Engineer: The target is the Immunity protein 45 domain-containing protein from Pseudomonas.

Target sequence: MEGVKLVDSLAPAITRGQIFRLPARWPYEEIVEFMVVDIPDEQYGHSIAVASGNKAGLLVVRLPVESCFSGTREISREWLIENWAKWVYPDCPVGNVYLFKQTDVPSNLIER

Starting minibinder: MKTLDEFADELVEDYFENDEGISVDVFELELNQAIADFLIENGLLEEFAGSASIVDFAAEYIEKVKKRKKELSQ

Modelled complex:
Amino acid sequence: MEGVKLVDSLAPAITRGQIFRLPARWPYEEIVEFMVVDIPDEQYGHSIAVASGNKAGLLVVRLPVESCFSGTREISREWLIENWAKWVYPDCPVGNVYLFKQTDVPSNLIER
Amino acid sequence: MKTLDEFADELVEDYFENDEGISVDVFELELNQAIADFLIENGLLEEFAGSASIVDFAAEYIEKVKKRKKELSQ
């Protein structure tokens, strides 16, 4: 399943379980995936955690409540694009971030 | 109030002083969560934003831990 650049996505919102795939550097591998986790509460928005590699499971950031698309428990794509460098990962320009709706299951594991 | 670096330094020293036998990977998870809690409890999330991710910040301290453990074992 092919991803789309975050900046080119037509969806206005990003939800729990969606994946960002991006070029990275130490302490990550050369490509890292981040995943949207948690549900926003009264004080904070979603969290983003590492989904791949030797840092998988660690918290990248807790987003502010302003990240939520108005009236929803979803991240505003426009907010995220504007705030990517400040809040998520400045070492990768947001134009190089790919968005996937879910993790891929390798075809060799589901063949049969 | 402590700075984030002072807080992280104290956690690293606590790790070595207690010599609890926990792995560096477990300590990294604990450090990652402790930093997140510190930033939240002190209202510092936005101030911290733009400087590093929590993973990147903690990774510098984890390298110090790995180096110090290697030196103590040699």

Analyst: Every structure and binding outcome here is predicted, and none is measured.

Engineer: Binder Q33 grazes target L59, and binder A59 rests against target W26 and P27. Does Q33L/A59G leave binding intact?

Analyst: No, predicted binding is badly impaired. L33 makes no lasting contact, G59 only brushes target W26, and binder I54 loses its backbone hydrogen bond to target V60. Glycine removes a methyl group and may loosen the helix, though either substitution could be responsible.

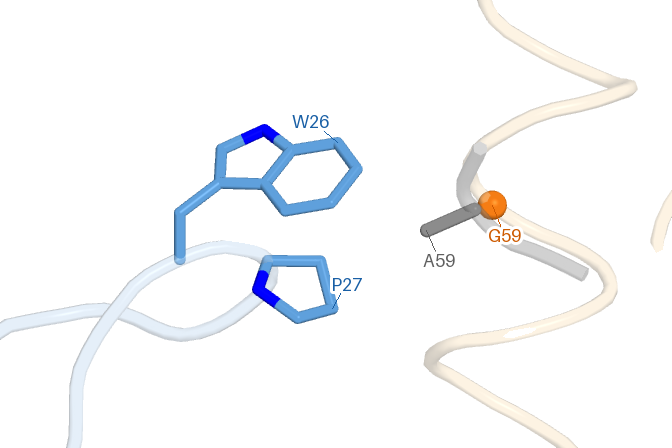
A59G beside target W26 and P27, with the old side chain gray, the new one orange and target residues blue. The close-ups each come from a single predicted structure, whose polar contacts are dashed; the text follows the consensus of the predictions, so the two can differ.

Engineer: Binder V55 sits against target Y28, K55, L58 and V60. Would you keep Q33M/V55Y/A59I or drop it?

Analyst: Drop it; modelled binding suffers greatly. No reliable pose emerges, so the new contacts are unknown. The larger side chains at 55 and 59 may crowd a close-fitting surface.

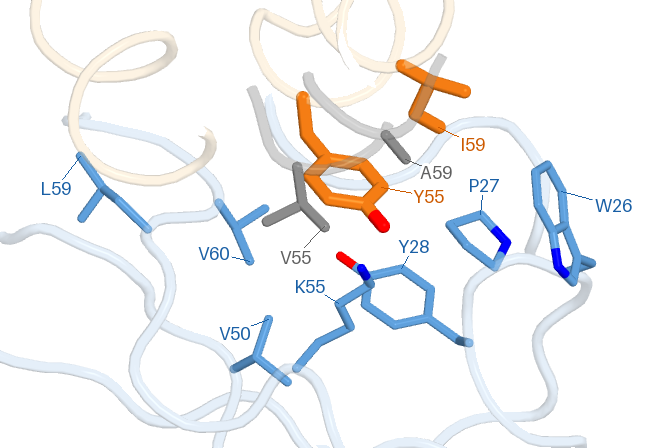
V55Y and A59I near target W26, P27, Y28 and V60.

Engineer: Binder N32 touches target L58 and L59, hydrogen-bonding to the latter's backbone. Binder A36 skims target L59, and binder E46 salt-bridges target K86 and touches W87. Would N32I/A36M/E46Q be preferred over the baseline?

Analyst: No, the baseline is predicted to bind far better, and the variant has no dependable placement. Isoleucine cannot make the side-chain hydrogen bond and glutamine lacks the charge for the salt bridge, so both losses may contribute.

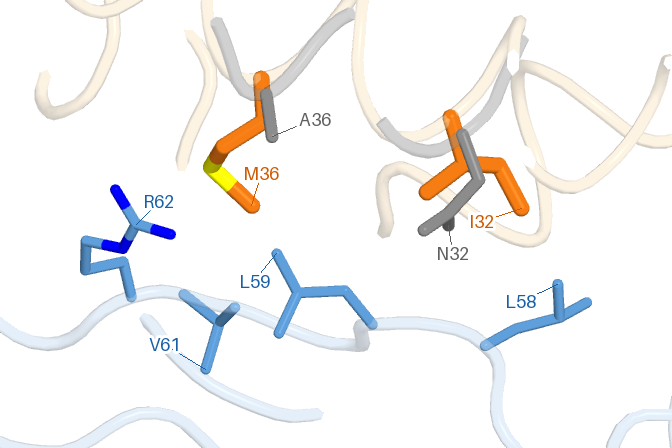
N32I and A36M near target L58, L59, V61 and R62.

Engineer: Binder E13 has no steady partner on the target, and binder D56 lies near the similarly charged target D91. What is the expected affinity change for E13D/D56A?

Analyst: None to speak of, so the starting design remains the baseline. A56 removes the like-charge pairing and meets target P27, but the two substitutions together bring no predicted gain.

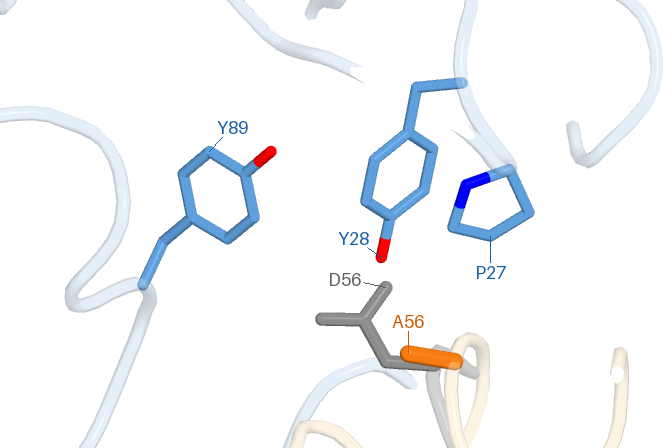
D56A beside target P27, Y28 and Y89.

Engineer: Binder L29 leans on target L58, and binder E63 on target W26. Does L29F/N32A/D56M/E63L leave binding intact?

Analyst: No, computed binding drops sharply, with no trustworthy pose. Losing N32's hydrogen bond is a plausible cause, but the other substitutions cannot be excluded.

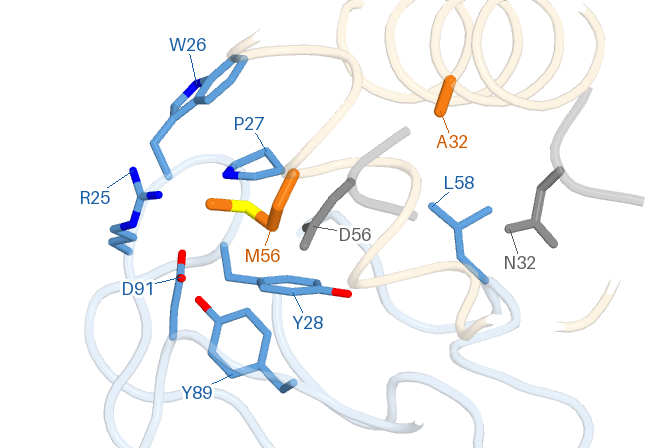
D56M and N32A near target R25, P27, L58 and D91.

Engineer: Binder L45 contacts target Y44, R62 and W87, while binder I54 bonds backbone to backbone with target V60. Would you keep L29R/L45M/I54L or drop it?

Analyst: Keep it; predicted binding improves, and all three substitutions enter the baseline. R29 still touches target L58 and adds a hydrogen bond to target A56's backbone. M45 and binder I40 meet target R62, and L54 lies against target L59 and V60. These gains seem to outweigh the losses, including the contacts of binder A49 and G50 with target K86.

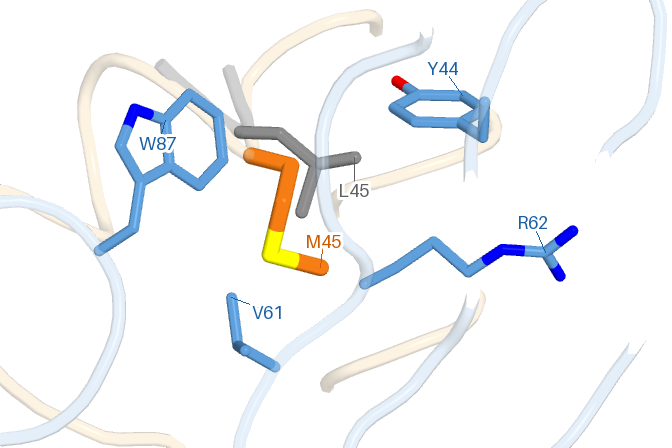
L45M among target Y44, V61, R62 and W87.

Engineer: Binder E28 salt-bridges target K55 and touches L58, while binder E60 and E63 lie against target W26. Would E28M/E60D/E63R be preferred over the new baseline?

Analyst: No, the baseline is expected to bind far better. The variant finds no convincing pose, perhaps partly because methionine cannot keep the salt bridge.

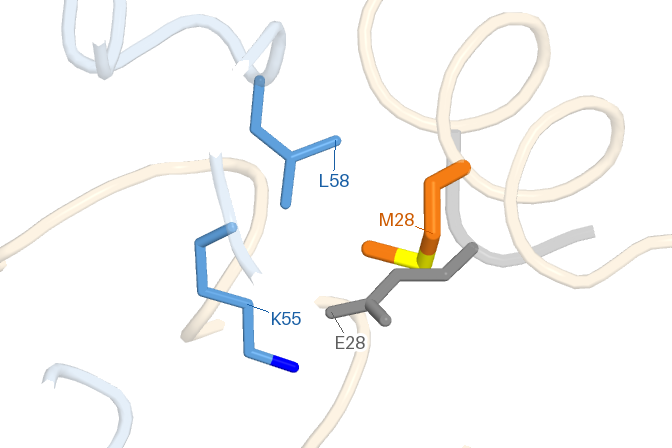
E28M, overlaid on the earlier design's pose, beside target K55 and L58.

Engineer: Binder M45 touches target R62, and binder A49 touches target W87. What is the expected affinity change for N32K/M45Y/A49Y/E60W?

Analyst: A large decrease. Without a reliable pose the cause is uncertain, but three new aromatic rings may be hard to accommodate, and N32 is gone too.

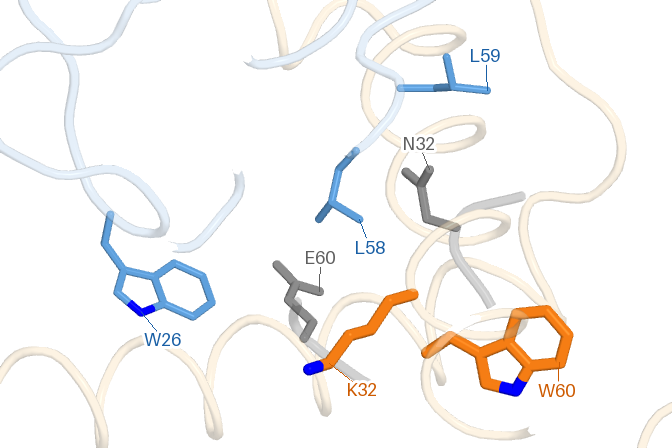
N32K and E60W, overlaid on the earlier design's pose, near target W26, L58 and L59.

Engineer: Does E28K/A36I/M45F, which replaces the partners of target K55 and R62 and a neighbor of L59, leave binding intact?

Analyst: No, modelled binding is severely impaired, and the binder's placement is uncertain. K28 would put a positive charge beside target K55, although added bulk at 36 and 45 could also hurt.

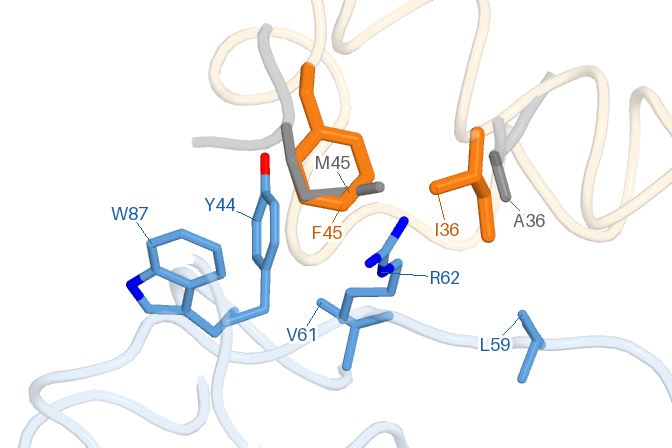
M45F and A36I near target Y44, L59, R62 and W87.

Engineer: Binder I40 sits against target Y44 and R62, and binder E60 against target W26. Would you keep I40V/E60I or drop it?

Analyst: Drop it; predicted binding is much weaker. V40 retains both partners, but I60 has no steady contact, and binder A59 also leaves target W26. That suggests trouble around the tryptophan, though some packing by binder E28 and V55 is lost as well.

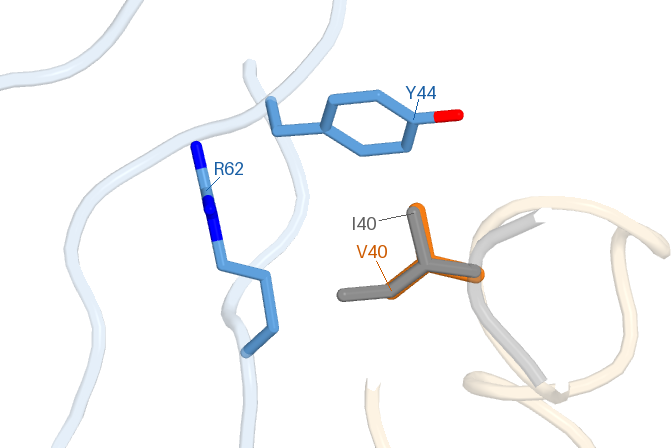
I40V beside target Y44 and R62.

Engineer: Binder N32 and V55 both touch target L58. Would N32W/V55I be preferred over the baseline?

Analyst: No, the baseline's computed binding is far better. W32 keeps the hydrogen bond to target L59 and covers target K55 and L58, where binder E28 loses its packing. I55 meets target P27 and Y28, and binder L54 stops packing against target V60. The larger residues may displace useful neighbors.

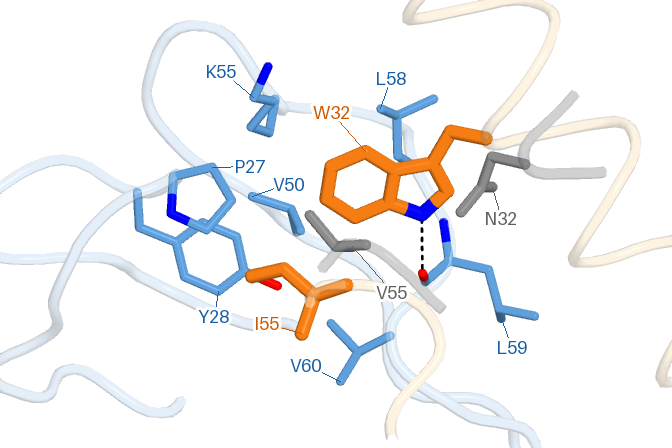
V55I and N32W near target Y28, K55, L58 and V60.

Engineer: In this baseline, binder D56 salt-bridges target R25. What is the expected affinity change for N32W/D56M/E60W?

Analyst: A steep decrease. M56 and W60 both contact target W26, but the salt bridge goes, and binder E28 and L54 lose the same packing as in the previous variant. The repetition points toward W32 without isolating it.

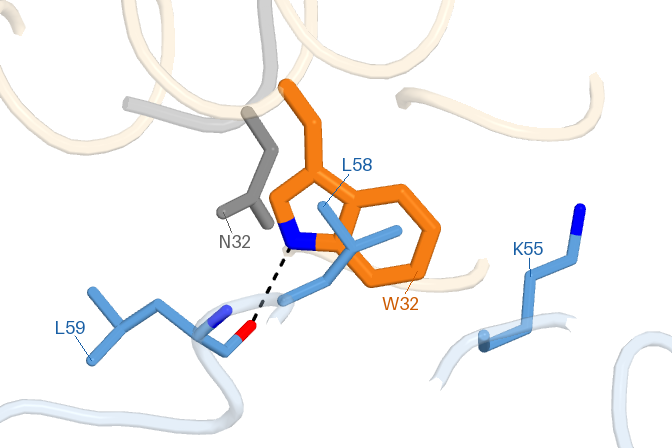
N32W beside target K55, L58 and L59.

Engineer: Binder G43, in a loop, just reaches target Y44. Does G43N/D56Q, which also replaces target R25's partner, leave binding intact?

Analyst: Yes, and it improves predicted binding, so both substitutions join the baseline. N43 only brushes target Y44, and Q56 skims target P27 and D91. Removing a negative charge near D91 might help, but the earlier variant with D56A showed no gain. The contacts don't explain this result.

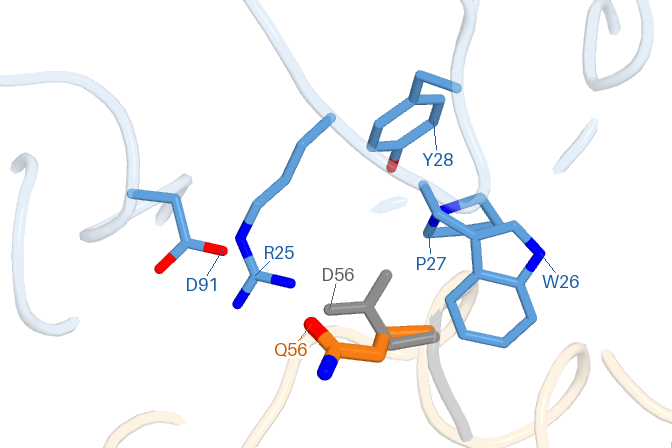
D56Q near target R25, P27 and D91.

Engineer: Binder M45 now touches target Y44, V61 and R62, and binder A49 touches target K86 and W87. Would you keep M45R/A49D or drop it?

Analyst: Drop it; modelled binding suffers heavily. Both new residues make only glancing contacts, and binder L54 loses its backbone bond to target V60, though binder D37 gains a salt bridge to target R62. Charged groups probably suit this patch poorly because it packs through rings and hydrocarbon stems.

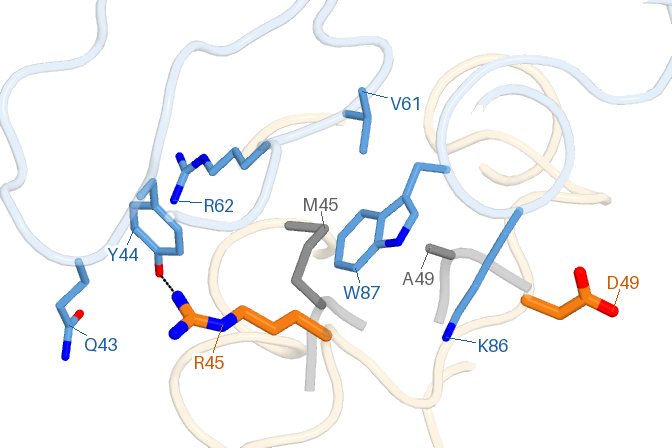
M45R and A49D near target Y44, R62, K86 and W87.

Engineer: Binder E30 has no steady target contact, and binder G50 grazes target K86. Binder L54 and V55 both lie against target V60. Would E30Q/G50P/L54I/V55A be preferred over the baseline?

Analyst: Yes, it is predicted to bind better and becomes the baseline. Q30 still lacks a partner, P50 meets target K86, and I54 retains the leucine's contacts. A55 touches target Y28 and gains a backbone hydrogen bond with target L59, while binder S53 hydrogen-bonds to target Y28. The smaller alanine may let the backbones approach, though no substitution earns the credit alone.

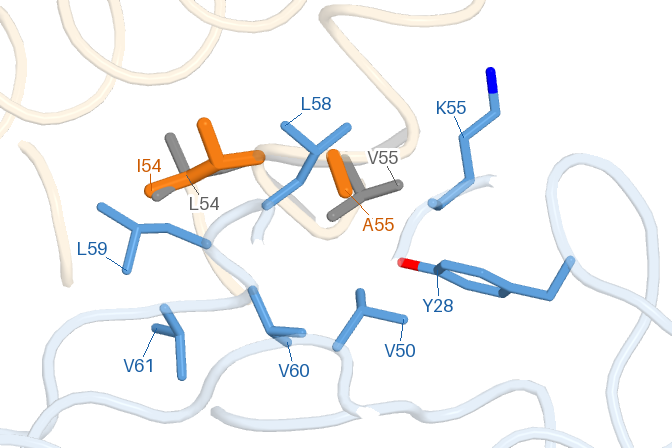
V55A and L54I near target Y28, L58, L59 and V60.

Engineer: Binder S53 also rests on target V60, and binder Q56 on target P27. What is the expected affinity change for N32L/I40K/S53N/Q56R?

Analyst: A large decrease, with no credible pose. Leucine cannot supply N32's hydrogen bond, and K40 may repel target R62.

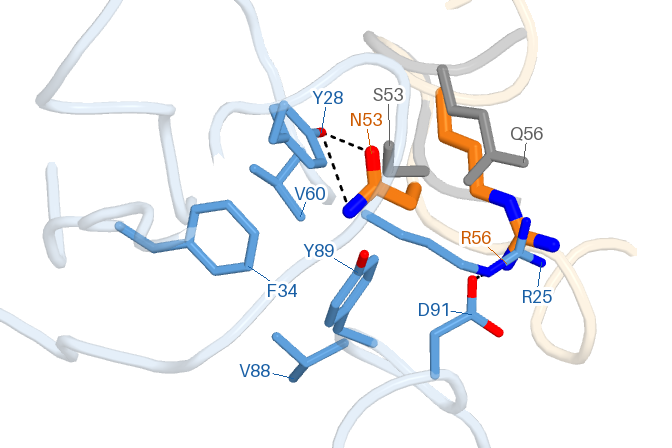
S53N and Q56R near target R25, Y28, V60 and D91.

Engineer: Which design is best overall?

Analyst: The one carrying L29R/E30Q/G43N/L45M/G50P/V55A/D56Q, with position 54 back at isoleucine. Its interface is confidently modelled, and its predicted binding is far better than the starting design's.

Final sequence: MKTLDEFADELVEDYFENDEGISVDVFERQLNQAIADFLIENNLMEEFAPSASIAQFAAEYIEKVKKRKKELSQ

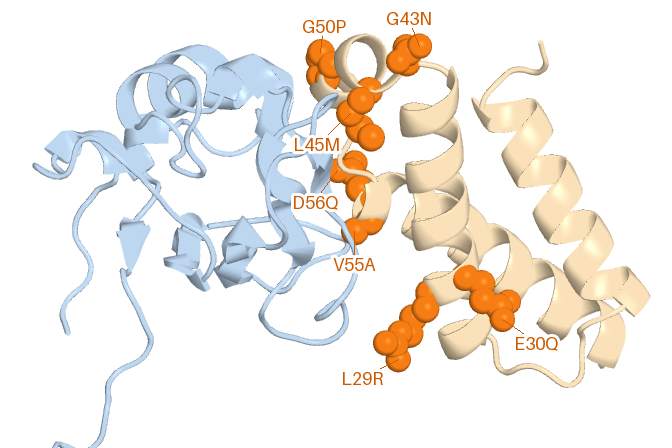
The final complex, with the target pale blue, the binder pale orange and side chains that differ from the start as orange spheres.

Engineer: What does this target want from a binder?

Analyst: The predictions favor a close fit along target L58 to V60. Binder N32 supplies a side-chain hydrogen bond, while isoleucine or leucine at 54 and a small alanine at 55 pair through their backbones. Acidic residues at binder 28 and 46 meet target K55 and K86, and binder R29 lies against target L58.

They also favor nonpolar side chains at binder 40, 45, 49 and 50 against target Y44, R62, K86 and W87. Around target W26, P27 and Y28, the favored binder has serine at 53, glutamine at 56, alanine at 59 and glutamates at 60 and 63.

They disfavor replacing binder E28 or N32, enlarging 55, and putting charges or aromatic rings at 45 and 49. Every variant combines substitutions, so each of these positional preferences is an inference.